Biochemist: What is the target, and what are we putting against it?

Structural biologist: It is a YdhG-like domain-containing protein from Dactylosporangium, possibly just one domain of it. The binder is a nanobody, numbered here sequentially along the chain.

Target: MTGDGEPSGFEELLAEHCASIGALTRHLREVILAARPDLTERVYRGWPGLGFHHPSRGCIAAVYPARDHVSVGFEHGADLPDPHGLLEGTGRRLRYLRFKPDDSAPTHEHLIEYLALATA

Starting nanobody: QVQLQESGGGLVQAGGSLRLSCAASGITNVKNFMAWYRQTPGKQRERIAIIYWSGYTIYVDSVKGRFTISRDDAKNTMYLQMNSLIPEDTAVYYCNLKIIFLGRIEDFWGRGTQVTVSS

Backbone model:
Amino acid sequence: MTGDGEPSGFEELLAEHCASIGALTRHLREVILAARPDLTERVYRGWPGLGFHHPSRGCIAAVYPARDHVSVGFEHGADLPDPHGLLEGTGRRLRYLRFKPDDSAPTHEHLIEYLALATA
Amino acid sequence: QVQLQESGGGLVQAGGSLRLSCAASGITNVKNFMAWYRQTPGKQRERIAIIYWSGYTIYVDSVKGRFTISRDDAKNTMYLQMNSLIPEDTAVYYCNLKIIFLGRIEDFWGRGTQVTVSS
């Protein structure tokens, strides 16, 4: 971890993105850590992102900043309930919530709800 | 046990400014986020601004650029600076506190403070 409590490589991850995406990414990290204090974080190099790992279940979720949004991917998202119809993706397992730096859905409260479901 | 008290409402002329405050008591050392809602008679309460413990803020378009939400964690107090007020801003303004506890969100509400903007 860095001196700011952020994982090693996180600053470099954010350096590729504009300020609004960087700010949103930092904030969504804070939401995930608050909702799931049982997870540990690591920065991915291959697909640049921030992964959140359970000690026995592996990767639960990951944050992927993009040009104009930030996605939160759920590694086993196809198995998650989708009570608000907000999960995106067509792959075998992975589903995403896509966040913009505005007041549109999904809300950050939605993220907290989906994170709780990810361990059900 | 958690109590929220709004203050700073009142009557103001269009174009004027007000600063609302929300003092929170009974909060322990837990991550929380706070919001301002407003409600006019016969309409649903609408969230207009939110501030997270991270400092991240979100505003609805109708207040963006005119209103500023802030918080002072040492005083457990949230503020809403309201500039360039228009008659459409007339409403009861409610303080809302949300805490994350064991993966759930718990909501607490103030009693509201009236803001009236005259033309």
């Amino acid at each position: 971890m860095t001196g700011d409590g952020e994982p090693s490589g996180f600053e470099e991850l954010l350096a590729e993105h504009c300020a609004s995406i960087g700010a949103l990414t930092r904030h969504l990290r804070e939401v995930i850590l608050a909702a799931r204090p049982d997870l540990t974080e690591r920065v991915y190099r291959g697909w640049p992102g921030l992964g959140f790992h359970h000690p026995s279940r592996g990767c639960i979720a990951a944050v992927y900043p993009a040009r104009d949004h930030v996605s939160v991917g759920f590694e086993h998202g196809a198995d998650l309930p989708d009570p608000h119809g907000l999960l995106e993706g067509t792959g075998r397992r992975l589903r995403y919530l896509r966040f913009k730096p505005d007041d549109s859905a999904p809300t950050h409260e939605h993220l907290i709800e989906y994170l709780a479901l990810a361990t059900a | 046990q958690v109590q929220l008290q709004e203050s700073g409402g009142g009557l103001v002329q269009a174009g004027g400014s007000l600063r609302l405050s929300c003092a929170a008591s009974g909060i322990t050392n837990v991550k929380n986020f706070m919001a301002w809602y407003r409600q006019t008679p016969g309409k649903q309460r609408e969230r207009i601004a939110i501030i997270y413990w991270s400092g991240y803020t979100i505003y609805v378009d109708s207040v963006k650029g005119r209103f500023t939400i802030s918080r002072d964690d040492a005083k457990n107090t949230m503020y809403l600076q309201m500039n360039s007020l228009i008659p459409e801003d007339t409403a009861v303004y409610y303080c809302n506190l949300k805490i994350i506890f064991l993966g759930r969100i718990e909501d607490f509400w103030g009693r509201g403070t009236q803001v009236t903007v005259s033309s």

Biochemist: Where does the nanobody sit, and how do we know what a substitution does?

Structural biologist: The site combines helical surface, from Ala23 to Ala35 and from His108 to Ala116, with a loop from Pro101 to Thr107. It mixes small greasy residues with His27, Glu30 and Glu109, and the loop carries Asp102 and Asp103. Nothing here is measured: poses are modelled, and each substitution's effect is inferred from how favorably a structure prediction model rates the interface.

Biochemist: Start with Y56R, in CDR2. Tyr56 lies against the target's Ala23, Leu24, His27 and His108. Would you kindly tell me whether the mutant is a gain or a loss for binding?

Structural biologist: Seemingly a loss, and a large one, by the prediction. The model no longer places the binder with confidence, so there are no new contacts to read. Probably a flexible, charged chain is a poor substitute for an aromatic ring here.

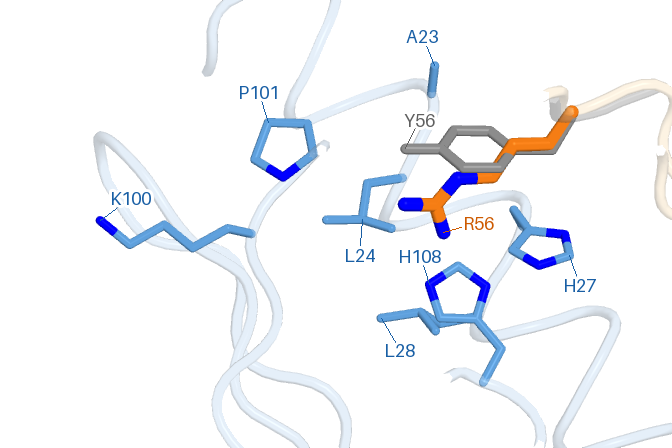
Close-up of Y56R laid onto the earlier pose, with the old side chain gray, the new one orange and target residues including Ala23, Leu24, His27 and His108 blue. Each close-up shows one of several predicted models, with close polar atoms joined by dashes; the text goes by what most predictions agree on, which may be fewer bonds.

Biochemist: Next, a triple mutant of the same parent: K31Y and F33Q in CDR1, L102G in CDR3. Lys31 only grazes Glu30 and Ala34, Phe33 rests on Glu109 and Ile112, and Leu102 has no lasting contact. Does the set help or harm binding?

Structural biologist: It harms, severely, according to the model, and again the pose is unreliable. Swapping Phe33's ring for a polar amide may contribute, but the three changes came together, so none can be blamed alone.

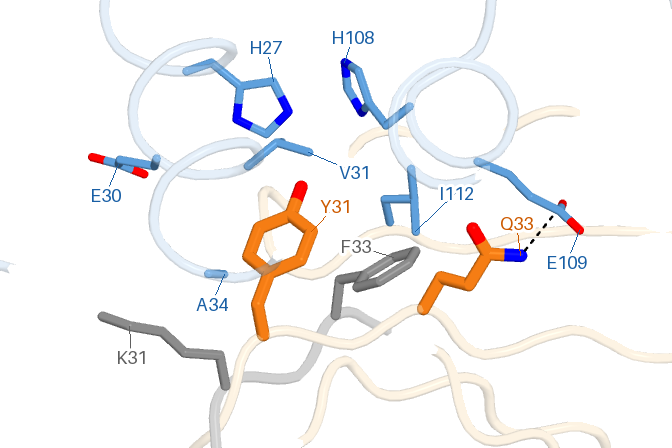
Close-up of K31Y and F33Q beside the target's His27, Glu30, Val31, Ala34, His108, Glu109 and Ile112.

Biochemist: Now W53H, in CDR2. Trp53 covers Glu30, Val31 and Ala34 on the target. How should this mutant be ranked against the parent?

Structural biologist: Far below it, in the model's estimate, with no dependable pose. His is smaller and more polar than Trp, so it likely covers this largely greasy patch less well.

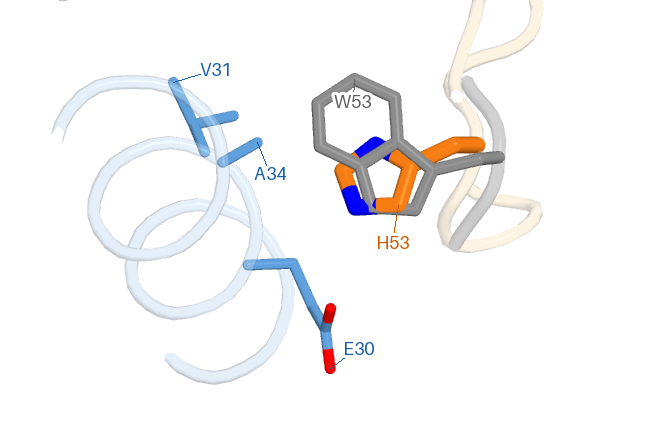
Close-up of W53H laid onto the earlier pose, with the target's Glu30, Val31 and Ala34.

Biochemist: Its neighbor Ser54 hydrogen-bonds to the target's His27 and touches Glu30. Is S54N a gain or a loss?

Structural biologist: Seemingly a loss, a clear one though not a collapse, as predicted. Yet Asn54 keeps the bond to His27 and adds one to Glu30, while Tyr52 gains a bond to His108 and Lys98 a salt bridge with Glu109. The contacts don't explain the drop.

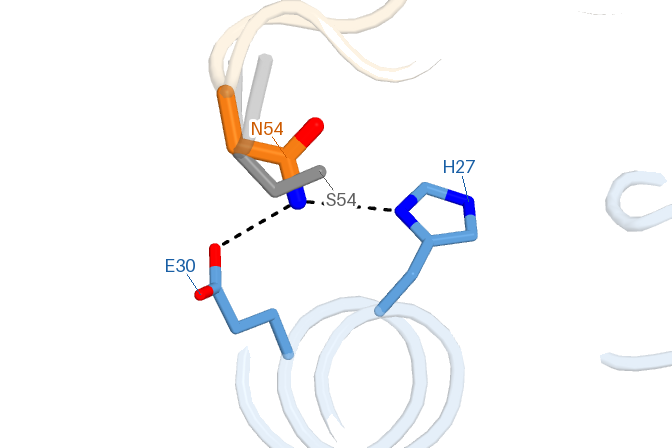
Close-up of S54N beside the target's His27 and Glu30.

Biochemist: Back to Tyr56, still on Ala23, Leu24, His27 and His108. Tell me plainly whether Y56M helps or harms.

Structural biologist: Harms, by a large predicted margin, and the pose is lost. Met is greasy but has no ring, which suggests that hydrophobicity alone doesn't satisfy this spot.

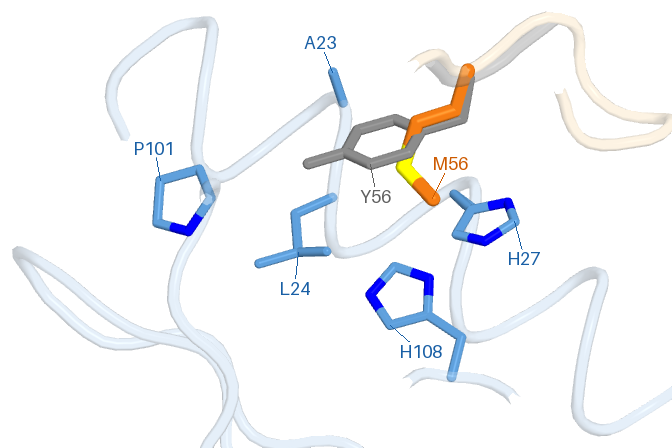
Close-up of Y56M laid onto the earlier pose, with the target's Ala23, Leu24, His27, Pro101 and His108.

Biochemist: And Y56Q, which replaces the same Tyr and its contacts with an uncharged polar chain? Where does it rank?

Structural biologist: Far below the parent, the model says, and without a trustworthy pose. Gln can hydrogen-bond but, like Met, lacks the aromatic ring, the likeliest missing feature.

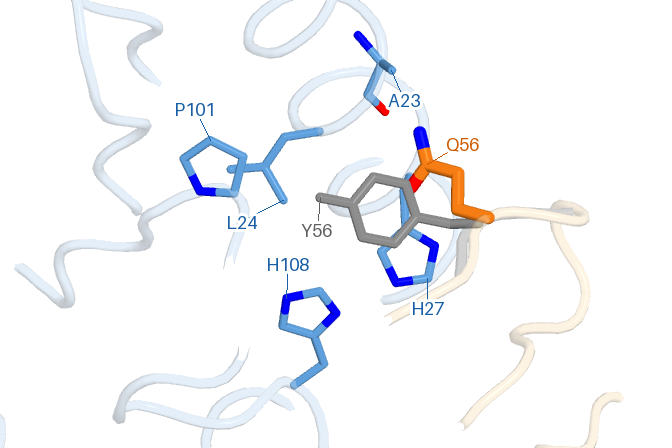
Close-up of Y56Q laid onto the earlier pose, with the target's Ala23, Leu24, His27, Pro101 and His108.

Biochemist: Another triple: F33L in CDR1 with G103A and I105V in CDR3. Phe33 and Ile105 both rest on Glu109 and Ile112; Gly103 merely brushes Ala35, Ile112 and Ala116. Gain or loss?

Structural biologist: Seemingly a heavy loss, on the computed ranking. Leu33 has no lasting contact, Val105 only grazes Ile112, and Ala103 adds nothing solid; a new Tyr52 bond to His108 doesn't compensate. The smaller side chains at 33 and 105 probably leave this helix less covered, though their shares can't be separated.

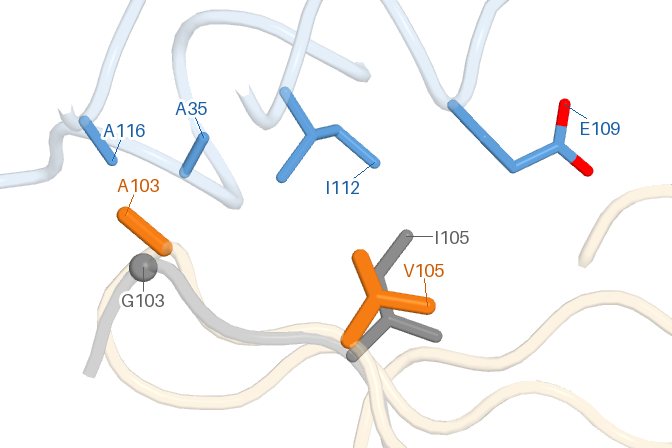
Close-up of G103A and I105V beside the target's Ala35, Glu109, Ile112 and Ala116.

Biochemist: The parent is still the starting design, then. In S54T, the residue bonded to His27 and touching Glu30 changes again. Does it help or harm?

Structural biologist: It helps, by a clear predicted step, so Thr54 is carried forward. The bond to His27 and the contact with Glu30 remain, and Thr54 now also packs against His27. The extra methyl group plausibly provides that.

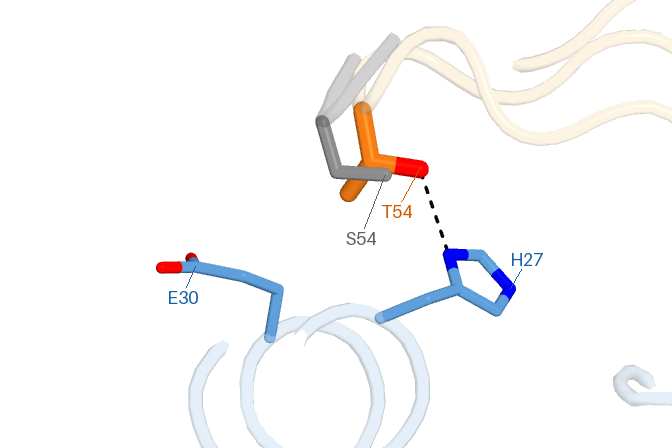
Close-up of S54T beside the target's His27 and Glu30.

Biochemist: On that new parent, take Y52T, also in CDR2. Tyr52 packs against His27 and His108 and hydrogen-bonds to Glu109. How does the mutant rank?

Structural biologist: Far below the parent, as modelled. Thr52 reaches only His27; Phe33 shifts from Glu109 toward Val31 and His108, and Thr54 loses its contacts with His27. A small side chain probably can't fill the space of Tyr's ring.

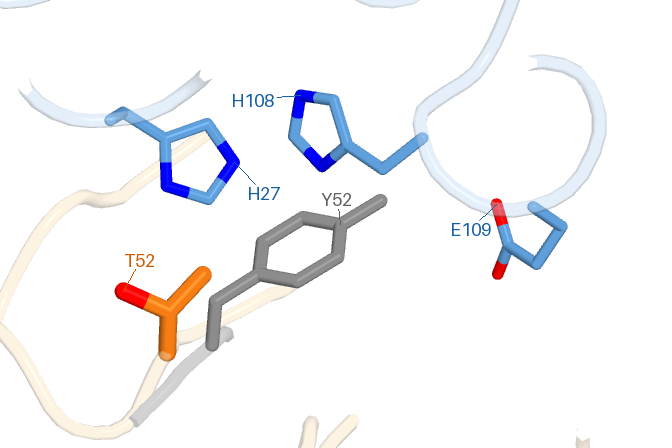
Close-up of Y52T beside the target's His27, His108 and Glu109.

Biochemist: Now three CDR2 substitutions together: W53I, T54N and Y56H. Trp53 covers Glu30, Val31 and Ala34; Thr54 bonds to His27 and also touches Glu30; Tyr56 packs on Leu24, His27 and His108 and bonds to the backbone of Pro101. Gain or loss?

Structural biologist: Seemingly a large loss, by the prediction, with no reliable pose. All three replacements alter a connected contact surface, and two shrink large aromatic side chains, a likely handicap. The blame can't be divided.

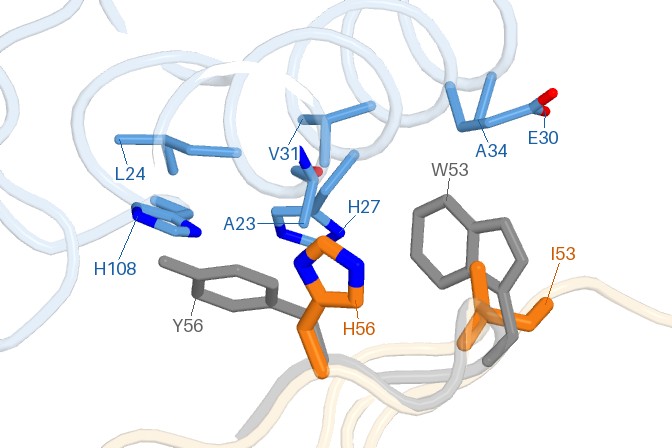
Close-up of W53I and Y56H laid onto the earlier pose, with target residues including Leu24, His27, Glu30, Val31, Ala34 and His108.

Biochemist: At the far end of CDR2, Ile58 sits against the target's Ser104 and His108. Does I58L help or harm?

Structural biologist: Helps, the model predicts, by a clear margin, so Leu58 joins Thr54 in the parent. Leu58 packs on Asp102 instead. That isn't an obviously richer contact, so the listed changes don't really explain the gain.

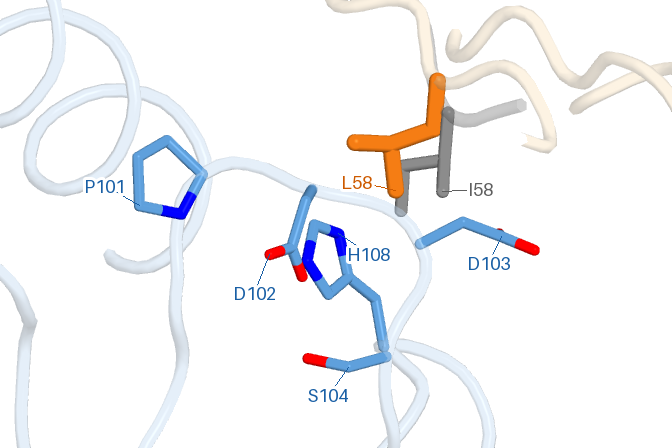
Close-up of I58L beside the target's Pro101, Asp102, Asp103, Ser104 and His108.

Biochemist: Y56W keeps an aromatic ring where Tyr56 meets Ala23, Leu24, His27 and His108. Where would you rank it?

Structural biologist: Below the parent, plainly but not drastically, in the computed comparison. Trp56 keeps every one of those contacts and adds Pro101, and Lys31 gains a salt bridge with Glu30. Leu58, however, trades Asp102 for His108. Trp's greater bulk may suit the spot less well, but the contacts alone don't settle it.

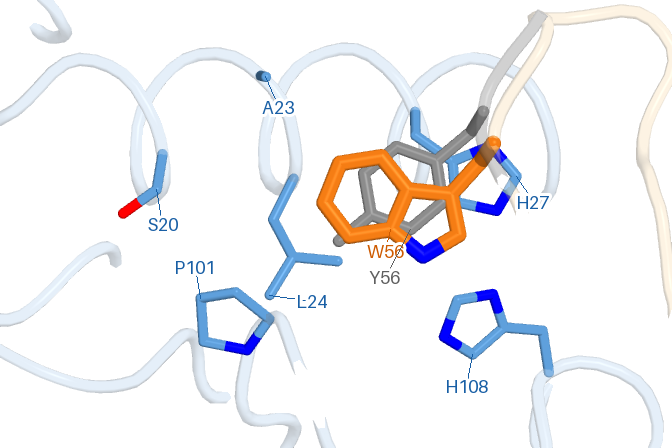
Close-up of Y56W beside the target's Ser20, Ala23, Leu24, His27, Pro101 and His108.

Biochemist: Then Y52H and Y56I in CDR2 with I100F in CDR3. Tyr52 packs on His27 and His108, Tyr56 on those two plus Ala23 and Leu24, and Ile100 on Ile112. A gain or a loss?

Structural biologist: Seemingly a loss, a large one, in the model's view, and no pose can be trusted. Two Tyr side chains disappear at once, which is probably costly, but the effect of Phe100 can't be isolated.

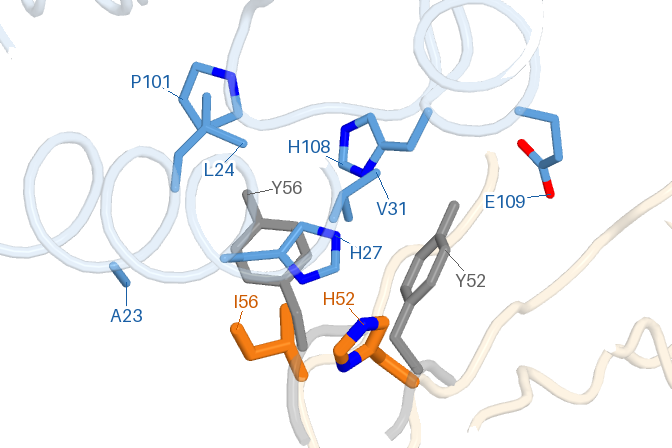
Close-up of Y52H and Y56I laid onto the earlier pose, with target residues including Ala23, Leu24, His27, His108 and Glu109.

Biochemist: Y52N alters Tyr52 alone, with its packing on His27 and His108. Help or harm?

Structural biologist: Harm, and a great deal of it, by the prediction. The binder adopts a different pose, in which Asn52 just grazes Pro83 and Glu113. Losing the ring seems to remove something that holds the modelled arrangement together.

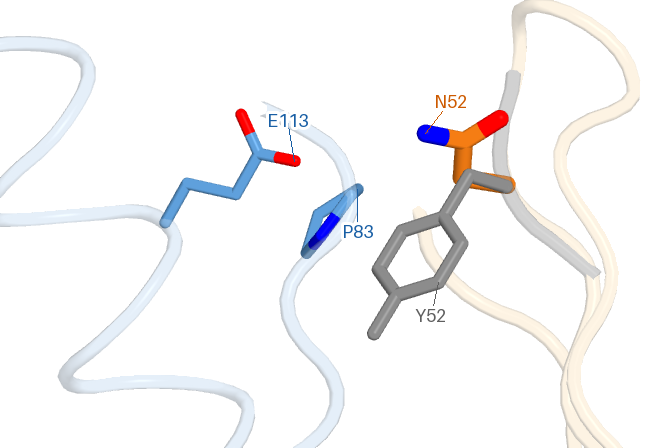
Close-up of Y52N, with the old binder laid onto the new pose, beside the target's Pro83 and Glu113.

Biochemist: Y52T returns, this time with Leu58 in the parent. Tyr52 still packs on His27 and His108. How does it rank now?

Structural biologist: Far below the parent once more, the model estimates. Thr52 keeps only His27, Phe33 exchanges Glu109 for His108, and Thr54 again loses His27. New contacts from Trp53 to Glu30 and Ile100 to Ala34 don't rescue it. Thr's small size remains the simplest explanation.

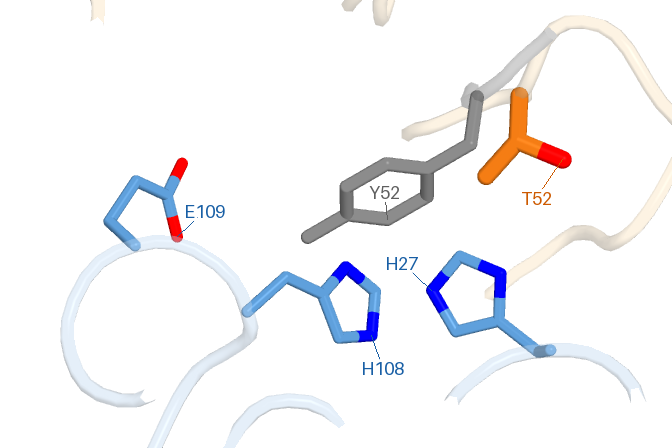
Close-up of Y52T beside the target's His27, His108 and Glu109.

Biochemist: Next, F33N, Y56M and L58R together. Phe33 rests on Glu109 and Ile112, Tyr56 on Ala23, Leu24, His27 and His108, and Leu58 on Asp102. Gain or loss?

Structural biologist: Seemingly a severe loss, as predicted, with the pose gone. Arg58 could in principle attract the loop's acids, but this set can't test that fairly: Y56M alone already looked very damaging in an earlier parent.

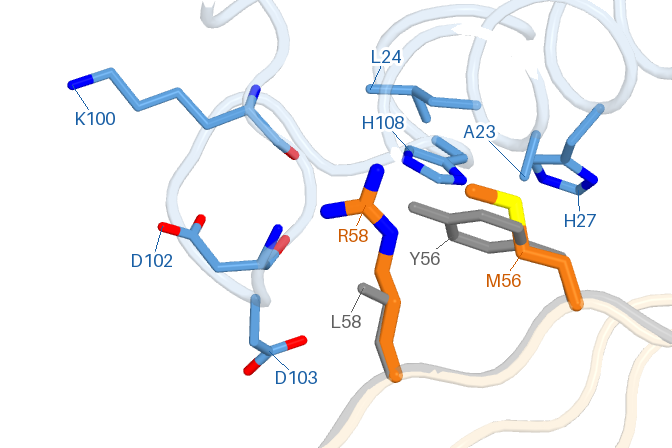
Close-up of Y56M and L58R laid onto the earlier pose, with target residues including Ala23, Leu24, His27, Asp102, Asp103 and His108.

Biochemist: Another set: I50E and L58P in CDR2, I100L in CDR3. Ile50 barely reaches Glu109, Leu58 packs on Asp102, and Ile100 on Ile112. Does it help or harm?

Structural biologist: It helps, with a clear predicted improvement, and all three are carried forward. Glu50 hydrogen-bonds to Ser104 and Thr107; Pro58 touches Asp102, Asp103, Ser104 and His108; Leu100 reaches Ala34, Ala35 and Ile112. Arg47 gives up its salt bridge with Glu109 but bonds to Ser104. Better polar matching at the loop may contribute, but no single substitution earns the credit.

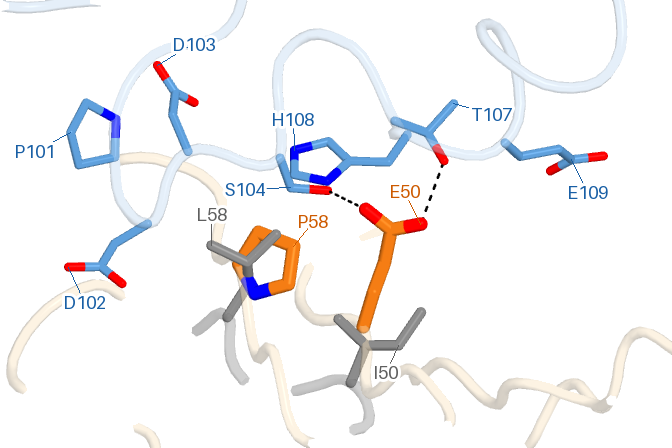
Close-up of I50E and L58P beside the target's Pro101, Asp102, Asp103, Ser104, Thr107, His108 and Glu109.

Biochemist: Finally, F33A on that parent, with Phe33 against Glu109 and Ile112. Where does it rank?

Structural biologist: Far below the parent, by the model's reckoning, with no confident placement. Ala removes nearly the whole side chain, so lost packing is the likely cause.

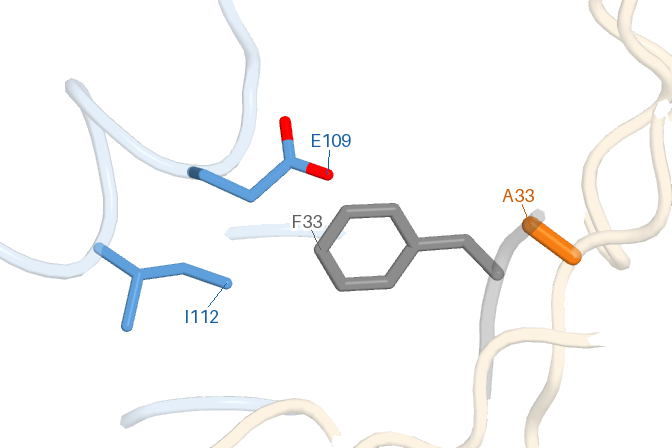
Close-up of F33A beside the target's Glu109 and Ile112.

Biochemist: So which design stands at the end?

Structural biologist: The parent carrying I50E, S54T, I58P and I100L. It is predicted to be far better than the start, with a confident modelled interface, though whether it really binds is unknown.

Final nanobody: QVQLQESGGGLVQAGGSLRLSCAASGITNVKNFMAWYRQTPGKQRERIAEIYWTGYTPYVDSVKGRFTISRDDAKNTMYLQMNSLIPEDTAVYYCNLKILFLGRIEDFWGRGTQVTVSS

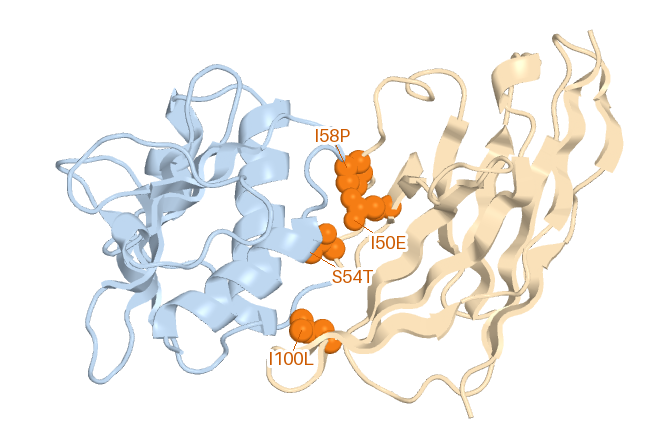
The whole final complex, with the target pale blue, the binder pale orange and the side chains that differ from the start shown as orange spheres.

Biochemist: What does this target want from a binder?

Structural biologist: The predictions favor large aromatics at the center. Tyr56 is the most thoroughly tested: Arg, Met and Gln each look very damaging, and even Trp is worse. Tyr52 should also stay, since Thr and Asn each fail alone. Trp53 suits the Glu30, Val31 and Ala34 patch better than His does, and Phe33 needs its bulk against Glu109 and Ile112, as F33A shows.

Biochemist: And around that core?

Structural biologist: At 54, the predictions favor small, hydroxyl-bearing Thr over Ser, and Ser over Asn. At 58, Leu beats Ile; Pro looks good too, but only alongside Glu50 and Leu100. That trio suggests, without proving, a polar partner for Ser104 and Thr107 and a greasy residue facing Ala34, Ala35 and Ile112.

Biochemist: What should be avoided?

Structural biologist: Trimming or replacing those aromatics, and judging a substitution by its contact count: S54N and Y56W both gain contacts yet rank lower. I would also be wary of more negative charge beside Asp102, Asp103 or Glu109. The binder's Asp61 and Asp107 already sit near target acids, though neither was varied, so that caution rests on general chemistry.